User: Which surface of the bacterial toxin RelG does this antibody Fv cover?

Target: MGYTLRYHPSVKTEDLPKLDKRTAARIREAIETRLLTAPEEYGEPLRRTLKGYWKLRVGDYRVVFRVRDSDILILGIIHRKEVYRVMEKKRTKDSKR

Starting design: VH: QVQLQESGPGLVKPSETLSLTCTVSGFDISKSVKHWVRQAPGKGLEWLGVIYRFGRTNYNTPFTSRLTISVDTSKNQFSLKLSSVTAADTAVYYCARLAGDGLAHWGQGTLVTVSS VL: EIVLTQSPDFQSVTPKEKVTITCRASQSVDENLHWYQQKPDQSPKLLIKHADELLSGIPSRFSGSGSGTDFTLTINSLEAEDAATYYCQQNYNEPYTFGQGTKLEIK

A model of the two together, with the target as the first chain:
Amino acid sequence: MGYTLRYHPSVKTEDLPKLDKRTAARIREAIETRLLTAPEEYGEPLRRTLKGYWKLRVGDYRVVFRVRDSDILILGIIHRKEVYRVMEKKRTKDSKR
Amino acid sequence: QVQLQESGPGLVKPSETLSLTCTVSGFDISKSVKHWVRQAPGKGLEWLGVIYRFGRTNYNTPFTSRLTISVDTSKNQFSLKLSSVTAADTAVYYCARLAGDGLAHWGQGTLVTVSS
Amino acid sequence: EIVLTQSPDFQSVTPKEKVTITCRASQSVDENLHWYQQKPDQSPKLLIKHADELLSGIPSRFSGSGSGTDFTLTINSLEAEDAATYYCQQNYNEPYTFGQGTKLEIK
């Protein structure tokens, strides 16, 4: 009936610890009210090396995600200036597994 | 090419139901966030409500008892019904689509006059 | 409900002059504040999203700034075609709301 939300492990281990509680709460609320409602309408597609991924703007942060059918995978919660660098690094780690 | 177009009667009698249809093309209506906005003559924009991908709706507070927004994906249409209308409901009615977190696509608008 | 209050309601402006329109929210909307232009007998047109992101095809003389409760739309060198009514709109929380509008006319 709706979207299922999943988090890549690196979000919990690498991204969330860098956020203060207030910022983390604002980002969680945005994920629940926007991505779970209409991820491809509220989000914007990423380009170049991150083609196929999407971002949701929350203040100075970007929630990087992808959508398959009804599944939303949160891949990163990253400062707007670092999105490409951090996501490319995360993808390299995953491919070595 | 994204297009939205409103249609429906231009004149509605007081106490009756105003019914409008928005016909869309150039996007997947079943995956979109669909809005209705109106504008009384000489006045500002007033958000009426939204219908989301899985049929959840939310209506502006003054309209919660009178407004119904629905979708017919087989016809590429979504619709507005506003019951118990008065002269205060005379307005240009717009359908609009949310894209990239803004109302990026609008119909041309249709004037509905509520008069005896 | 988040009330958006624009200032001024109306302004008559000389071409080539700088125009500033403000929008104040009754509570924080972060950057979820968008600007629309509406010319007479036309549908609204999205100009700026997220307070400061200019849409493709919109002239660079338009810009926006602000976050939280105080936002500004600026037209750096007014053109005759910019005569229109301008609205701010928030989609931070439902119900979504518009400002009352600012009408710009050319002297």
């Amino acid at each position: 009936m709706g979207y299922t939300l999943r988090y890549h492990p690196s979000v919990k281990t690498e991204d969330l610890p860098k956020l203060d509680k207030r910022t983390a709460a604002r980002i969680r609320e945005a994920i629940e009210t926007r991505l779970l409602t209409a991820p491809e309408e509220y989000g914007e597609p990423l380009r170049r090396t991150l083609k196929g991924y999407w971002k949701l703007r929350v203040g100075d942060y970007r929630v990087v995600f992808r959508v398959r059918d009804s599944d939303i995978l949160i891949l990163g919660i990253i400062h707007r200036k670092e999105v490409y660098r951090v996501m490319e690094k995360k993808r390299t780690k995953d491919s070595k597994r | 090419q994204v297009q939205l177009q409103e249609s429906g009667p231009g004149l509605v009698k007081p106490s009756e139901t105003l019914s409008l249809t928005c016909t869309v093309s150039g996007f997947d209506i079943s995956k979109s966030v669909k809005h209705w906005v109106r504008q009384a003559p000489g006045k500002g924009l007033e958000w009426l409500g939204v219908i989301y991908r899985f049929g959840r709706t939310n209506y502006n507070t003054p309209f919660t008892s009178r407004l119904t927004i629905s979708v017919d994906t087989s016809k590429n249409q979504f619709s507005l019904k506003l019951s118990s209308v008065t002269a205060a409901d005379t307005a240009v009615y717009y359908c609009a689509r949310l894209a990239g977190d803004g109302l990026a696509h609008w119909g041309q608008g249709t004037l509905v006059t509520v008069s005896s | 409900e988040i009330v958006l209050t624009q200032s001024p309601d109306f302004q008559s402006v000389t071409p080539k002059e700088k125009v500033t329109i403000t929008c104040r929210a009754s509570q924080s909307v972060d950057e979820n504040l968008h600007w629309y232009q509406q010319k007479p007998d036309q549908s609204p047109k999205l100009l700026i999203k997220h307070a400061d992101e200019l849409l493709s095809g919109i002239p660079s003389r338009f810009s926006g700034s602000g976050s939280g409760t105080d936002f500004t739309l600026t037209i750096n060198s007014l053109e005759a075609e910019d005569a229109a009514t301008y609205y701010c709109q928030q989609n931070y929380n439902e119900p979504y709301t518009f400002g009352q509008g600012t009408k710009l006319e050319i002297k």

Advisor: It covers a largely helical patch and the neighbouring loops, including the N-terminus. The heavy chain (HC) meets M1 to Y3, R34, T37, E41 and Y42, while the light chain (LC) extends to E44, R57 and G59. All structures here are computer models, and the effects on binding are predicted from them rather than measured. Numbering runs sequentially along each chain, with no antibody scheme, and residues without HC or LC belong to RelG.

User: Choose one label for the combination of HC R53->V, HC L98->Y and HC D101->Y: beneficial, detrimental, or neutral.

Advisor: Detrimental, by prediction. In the starting design, HC R53 hydrogen-bonds to Y3, HC L98 rests against Y42, and HC D101 forms a salt bridge with R34 while contacting E41 and Y42. The variant has no reliable pose, and the blame cannot be assigned to one substitution. The start remains the running best.

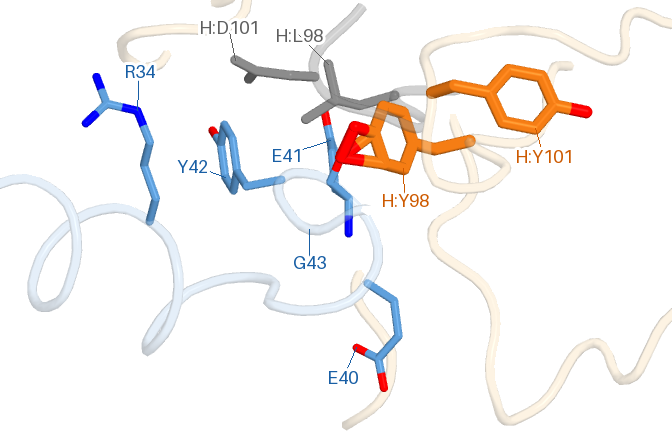
HC L98->Y and HC D101->Y beside R34 and E40 to G43, with old side chains gray, new ones orange and target residues blue. In every panel, a dashed line is a polar contact in that particular model; the description keeps to bonds found in a majority of the models.

User: Should I expect HC R53->L to leave binding intact, or change it?

Advisor: Expect a change for the worse. Leucine cannot supply the hydrogen bond that this CDR-H2 arginine makes to Y3. That may explain the loss, though the variant's placement is uncertain.

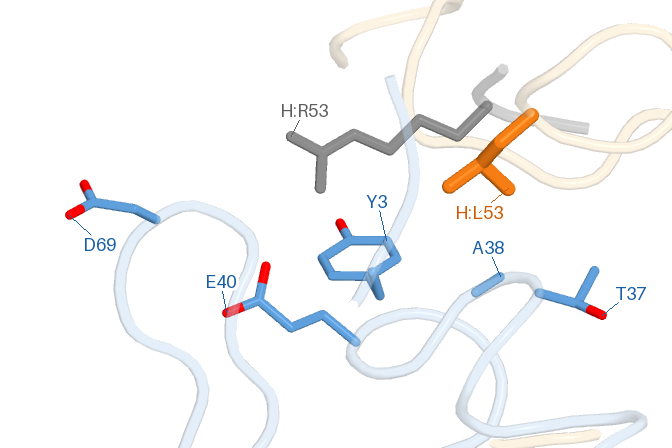
HC R53->L with Y3, T37, A38, E40 and D69.

User: Consider HC F54->S. Does it raise, lower, or preserve binding?

Advisor: It lowers predicted binding. The CDR-H2 phenylalanine lies across M1, G2 and Y3. The new contacts are unresolved, but serine is probably too small and polar to cover that stretch.

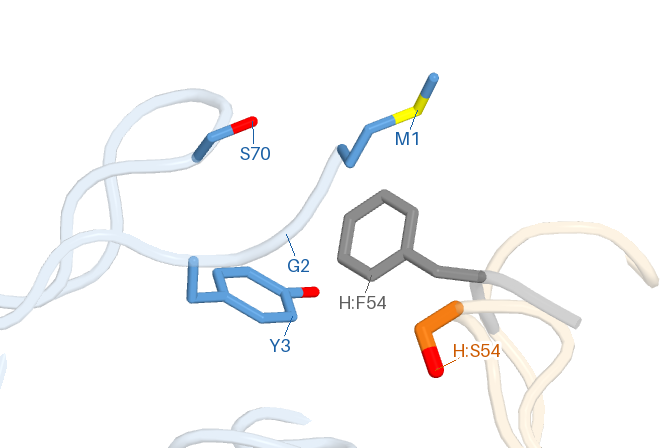
HC F54->S near M1, G2, Y3 and S70, with the variant laid onto the earlier pose.

User: Which label fits HC R56->L: beneficial, detrimental, or neutral?

Advisor: Detrimental, as modelled. HC R56 in CDR-H2 only grazes T37, and the variant cannot be placed with confidence, so the contacts do not explain the drop.

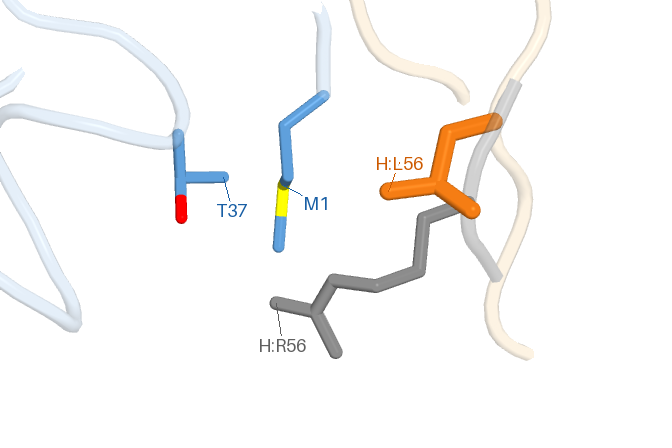
HC R56->L beside M1 and T37.

User: Would HC L98->F, LC D30->A and LC D52->E together leave binding intact?

Advisor: They are predicted to weaken it. HC L98 sits against Y42, LC D30 brushes R26, and LC D52 pairs with R57. The substitutions add bulk, remove a charge and lengthen an acid, respectively. With no dependable pose and no single-site comparison, any could be responsible.

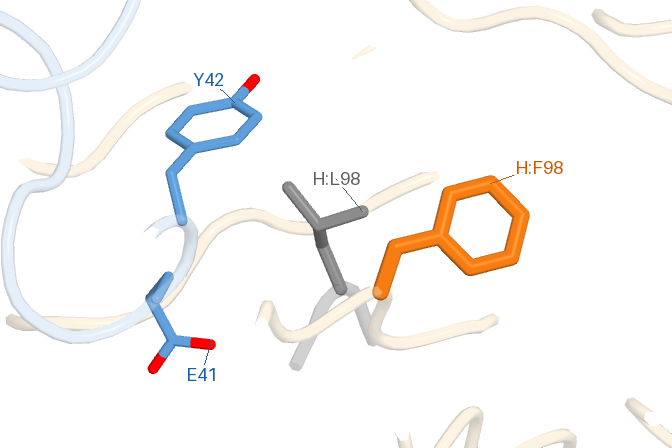
HC L98->F near E41 and Y42, with the variant superimposed on the earlier pose.

User: Does HC V33->I raise, lower, or preserve binding?

Advisor: It lowers computed binding, so the start is still the running best. This CDR-H1 valine presses against E41. The isoleucine variant settles into no clear pose, but its extra carbon may crowd the glutamate.

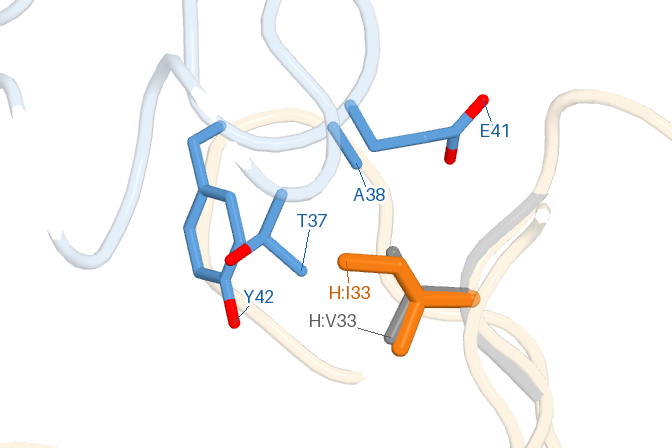
HC V33->I with T37, A38, E41 and Y42.

User: Choose a label for LC K49->R: beneficial, detrimental, or neutral.

Advisor: Beneficial, by prediction, and it becomes the running best. The framework lysine forms a salt bridge with E44. Arginine keeps that bridge and also lies against the glutamate, plausibly because its broad, flat guanidinium group offers more surface. Elsewhere, HC Y52 gains a hydrogen bond to Y42.

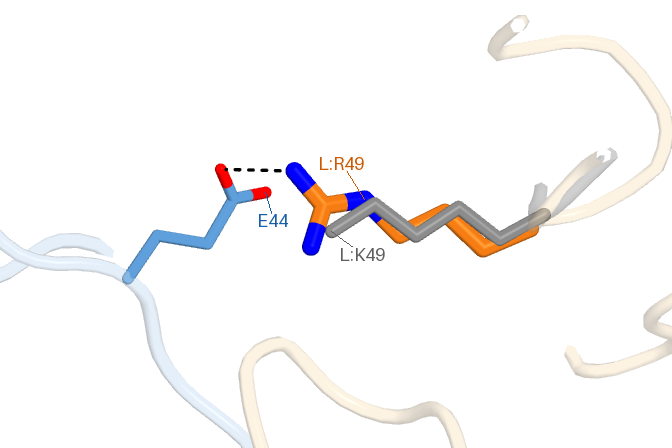
LC K49->R beside E44.

User: Should I expect HC D101->R to leave binding intact, or change it?

Advisor: Expect it to be far worse. This CDR-H3 aspartate pairs with R34, touches Y42 and shares a backbone hydrogen bond with E41. No trustworthy pose emerges, but arginine would presumably turn attraction to R34 into repulsion.

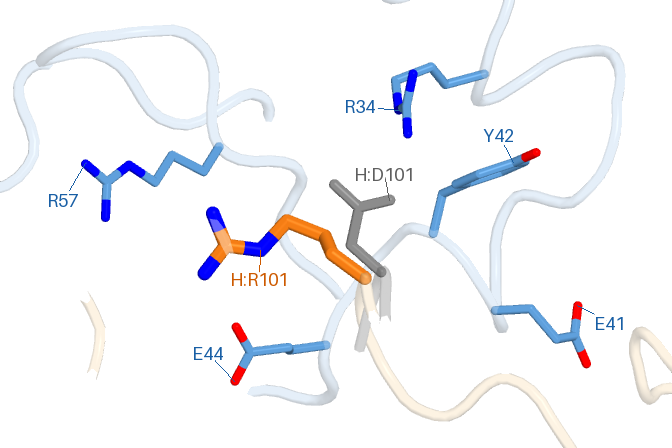
HC D101->R near R34, E41, Y42, E44 and R57, with the variant laid onto the earlier pose.

User: Consider HC F54->Y. Does it raise, lower, or preserve binding?

Advisor: It lowers predicted binding sharply. In the running best, the ring rests on G2 and Y3. Tyrosine adds only a hydroxyl, which this spot may be unable to accommodate, though there is no reliable structure to confirm that.

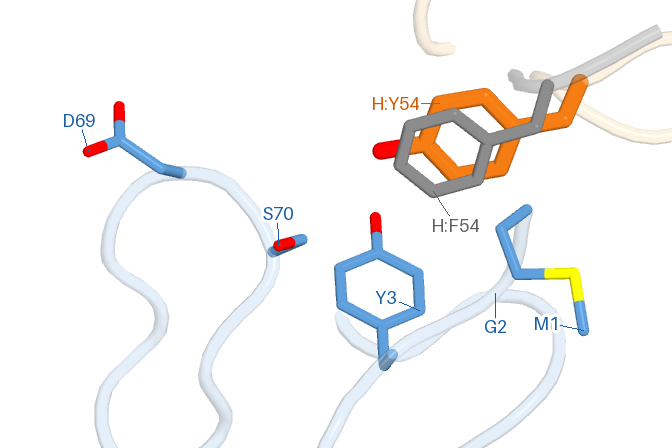
HC F54->Y with M1, G2, Y3, D69 and S70.

User: Is HC D101->Y beneficial, detrimental, or neutral?

Advisor: Strongly detrimental, as computed. Its contacts are uncertain, but tyrosine cannot keep the salt bridge to R34. Since a neutral and a positive replacement both fare badly, the position seems to need aspartate's charge, its compactness, or both.

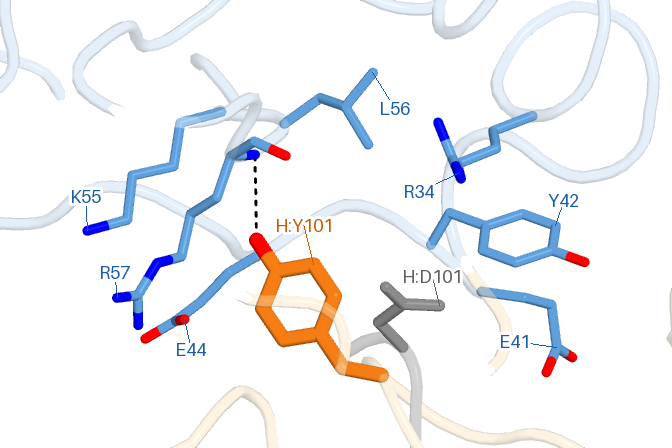
HC D101->Y with R34, E41, Y42, E44 and K55 to R57.

User: Would HC V33->G leave binding intact, or change it?

Advisor: It changes predicted binding greatly for the better, and joins LC R49 in the running best. Valine's side-chain contact with E41 gives way to a hydrogen bond from the glycine backbone. HC S32 also meets E41, and LC E31 gains a salt bridge with R26. Taken with the isoleucine result, this suggests that less bulk lets E41 reach the loop's main chain.

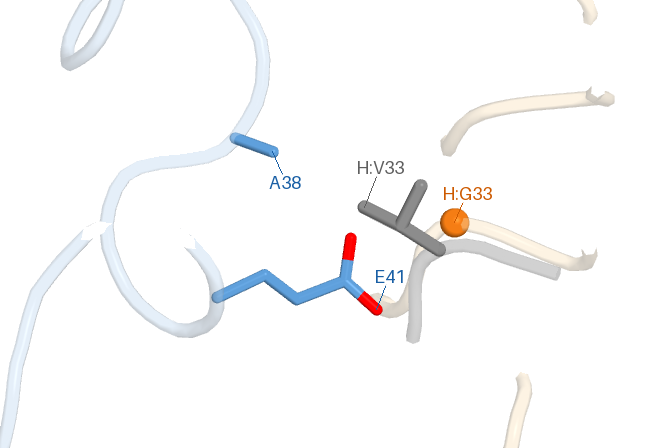
HC V33->G beside A38 and E41.

User: Consider HC R53->K, HC A99->R and LC Y92->W together. Do they raise, lower, or preserve binding?

Advisor: They lower modelled binding greatly. In the running best, HC R53 holds D69 through a salt bridge and a hydrogen bond to its backbone. Lysine keeps the hydrogen bond but pairs with E40 instead. HC A99 in CDR-H3 hardly reaches E41, whereas arginine bonds to the E40 backbone and lies against P45 and W54. LC Y92 in CDR-L3 skims E29 and R34, and tryptophan makes a backbone hydrogen bond to R34.

Despite these new contacts, the hydrogen bond from HC Y52 to Y42 disappears, as does the contact of HC S32 with E41. No single cause can be isolated.

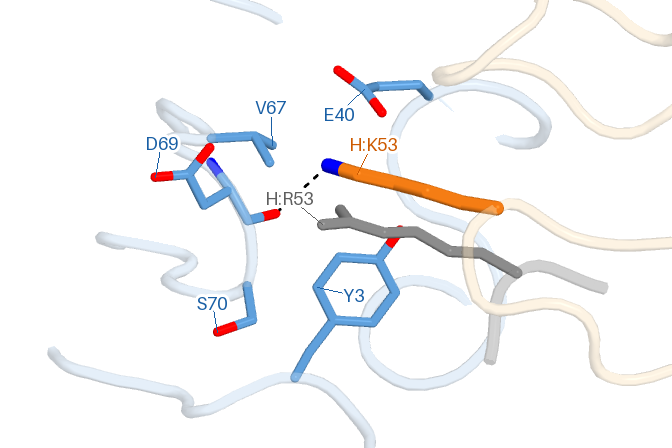
HC R53->K with Y3, E40, V67, D69 and S70.

User: Choose one label for HC L98->F with LC D30->Y and LC N91->D: beneficial, detrimental, or neutral.

Advisor: Strongly detrimental, by prediction. HC F98 touches E41 and Y42, as leucine does. In CDR-L1, LC Y30 replaces a salt bridge to R26 with simple packing, while in CDR-L3, LC D91 turns a hydrogen bond to R34 into a salt bridge. HC D101 loses its backbone bond with E41, and LC E31 its bridge to R57. The losses may outweigh the new ion pair, but the three effects cannot be separated.

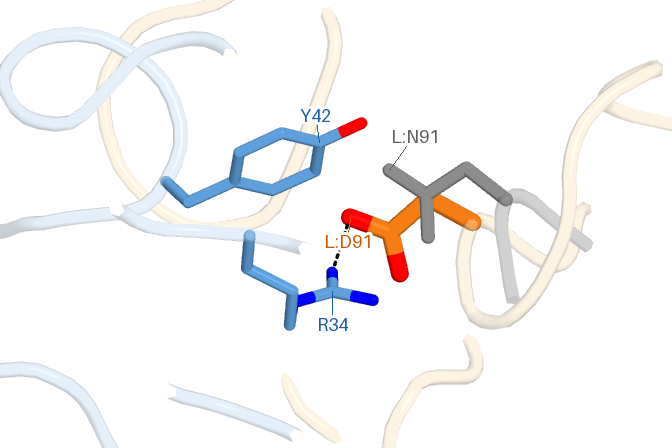
LC N91->D beside R34 and Y42.

User: Should I expect HC L98->N to leave binding intact, or change it?

Advisor: Expect it to worsen. This CDR-H3 leucine lies against both E41 and Y42. Asparagine stays on E41 and hydrogen-bonds to the E40 and E41 backbones, but leaves Y42, and HC G33 loses its bond to E41. The new polar contacts apparently do not repay those losses.

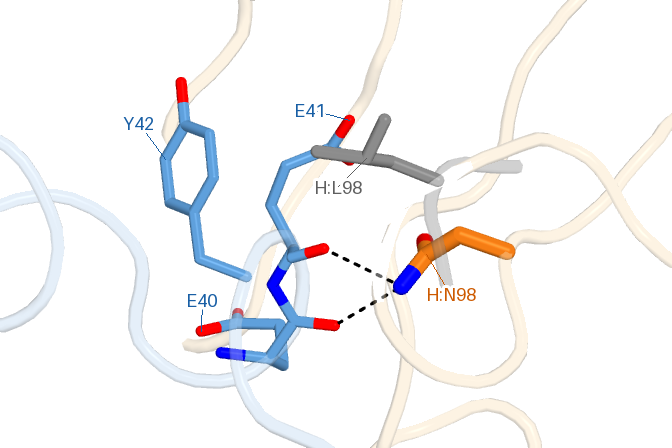
HC L98->N with E40, E41 and Y42.

User: Does LC N93->R raise, lower, or preserve binding?

Advisor: It roughly preserves predicted binding, so the running best is unchanged. The CDR-L3 asparagine has no consistent partner, while arginine reaches E29 to form a salt bridge. The cost of taking both charges away from water may cancel the attraction.

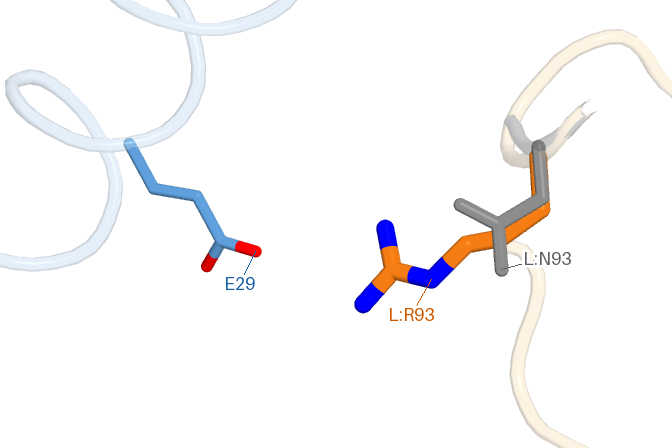
LC N93->R beside E29.

User: Which label fits HC F54->K: beneficial, detrimental, or neutral?

Advisor: Strongly detrimental, as modelled. Lysine stays against Y3 and hydrogen-bonds to S70, but gives up M1 and G2. HC Y52 also shifts from T37 and Y42 toward E40 and E41. Alongside serine and tyrosine, this suggests the site favors a wholly nonpolar ring.

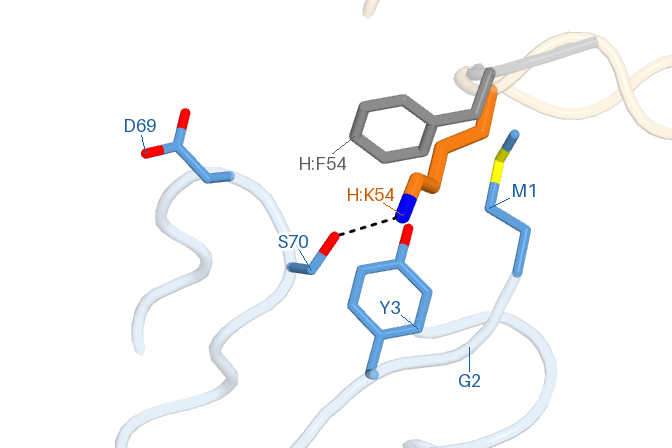
HC F54->K near M1, G2, Y3, D69 and S70, with the old binder laid onto the new pose.

User: Would HC G33->A, HC A99->K and LC N93->R together leave binding intact, or change it?

Advisor: They change predicted binding for the better, and all three enter the running best. HC A33 keeps the backbone hydrogen bond to E41. Where HC A99 only grazes E41, lysine lies along it, forms a salt bridge with it and bonds to the E40 backbone. LC R93 again pairs with E29, while LC E31 loses its links to R26 and G59. The lysine is a plausible contributor, given that LC N93->R is neutral alone, but no variant isolates it.

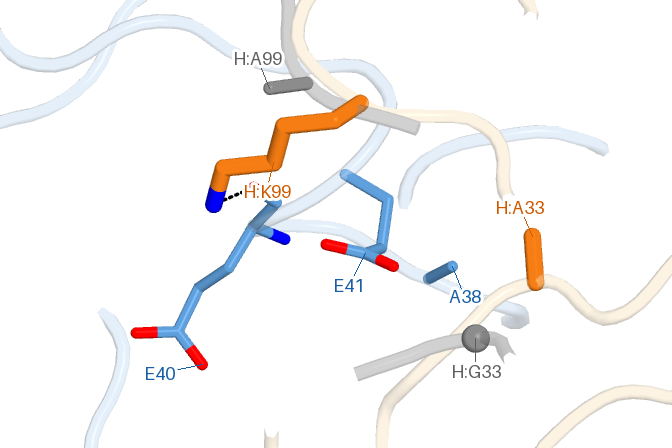
HC A99->K and HC G33->A with A38, E40 and E41.

User: Consider HC K31->A, HC L98->I and LC E53->D. Do they raise, lower, or preserve binding?

Advisor: They lower computed binding greatly, and none is kept. HC position 31 in CDR-H1 makes only glancing contact either way, and HC I98 still meets E41 and Y42. In CDR-L2, the shorter LC D53 loses the salt bridge to R57 yet stays near the like charge of E44. LC D52 picks up R57, but HC R53 loses its bridge to D69, and CDR-H2 loses some packing against T37 and Y42. These losses may explain the drop, though each substitution's share is unknown.

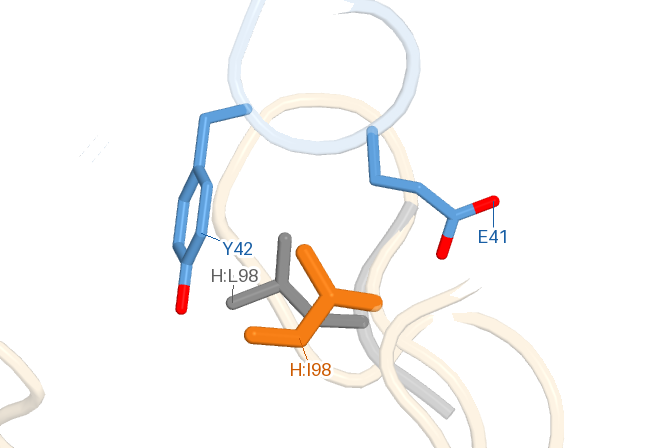
HC L98->I beside E41 and Y42.

User: Which design ranks best overall, and what does RelG want from a binder?

Advisor: The best carries HC V33->A, HC A99->K, LC K49->R and LC N93->R. It is predicted to bind far better than the start, and its interface is modelled with confidence.

Final design: VH: QVQLQESGPGLVKPSETLSLTCTVSGFDISKSAKHWVRQAPGKGLEWLGVIYRFGRTNYNTPFTSRLTISVDTSKNQFSLKLSSVTAADTAVYYCARLKGDGLAHWGQGTLVTVSS VL: EIVLTQSPDFQSVTPKEKVTITCRASQSVDENLHWYQQKPDQSPKLLIRHADELLSGIPSRFSGSGSGTDFTLTINSLEAEDAATYYCQQNYREPYTFGQGTKLEIK

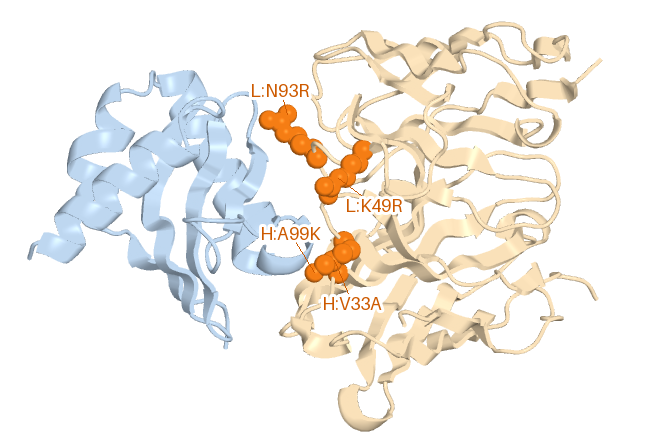
The whole final complex, with RelG pale blue, the binder pale orange and side chains that differ from the start as orange spheres.

The predictions favor an interface centred on E41 and Y42. A small residue at HC 33 leaves its backbone available to E41, which also meets the positive charges of HC R97 and HC K99 and the backbones of HC G100 and HC D101. Y42 suits leucine at HC 98 and hydrogen-bonding tyrosines at HC 52 and LC 96.

Around that centre, they favor phenylalanine at HC 54 over the N-terminus, and arginines at HC 53 for Y3 and D69, HC 56 for E32 and T37, and LC 49 for E44. Acids answer RelG's arginines: HC D101 faces R34, LC D30 faces R26, and LC E31 and LC E53 face R57. The bridge from LC R93 to E29 appears optional.

They disfavor branched bulk at HC 33, polar groups at HC 54, leucine in place of either CDR-H2 arginine, and large, non-acidic residues at HC 101. They also discourage trading established packing for extra hydrogen bonds, as with asparagine at HC 98.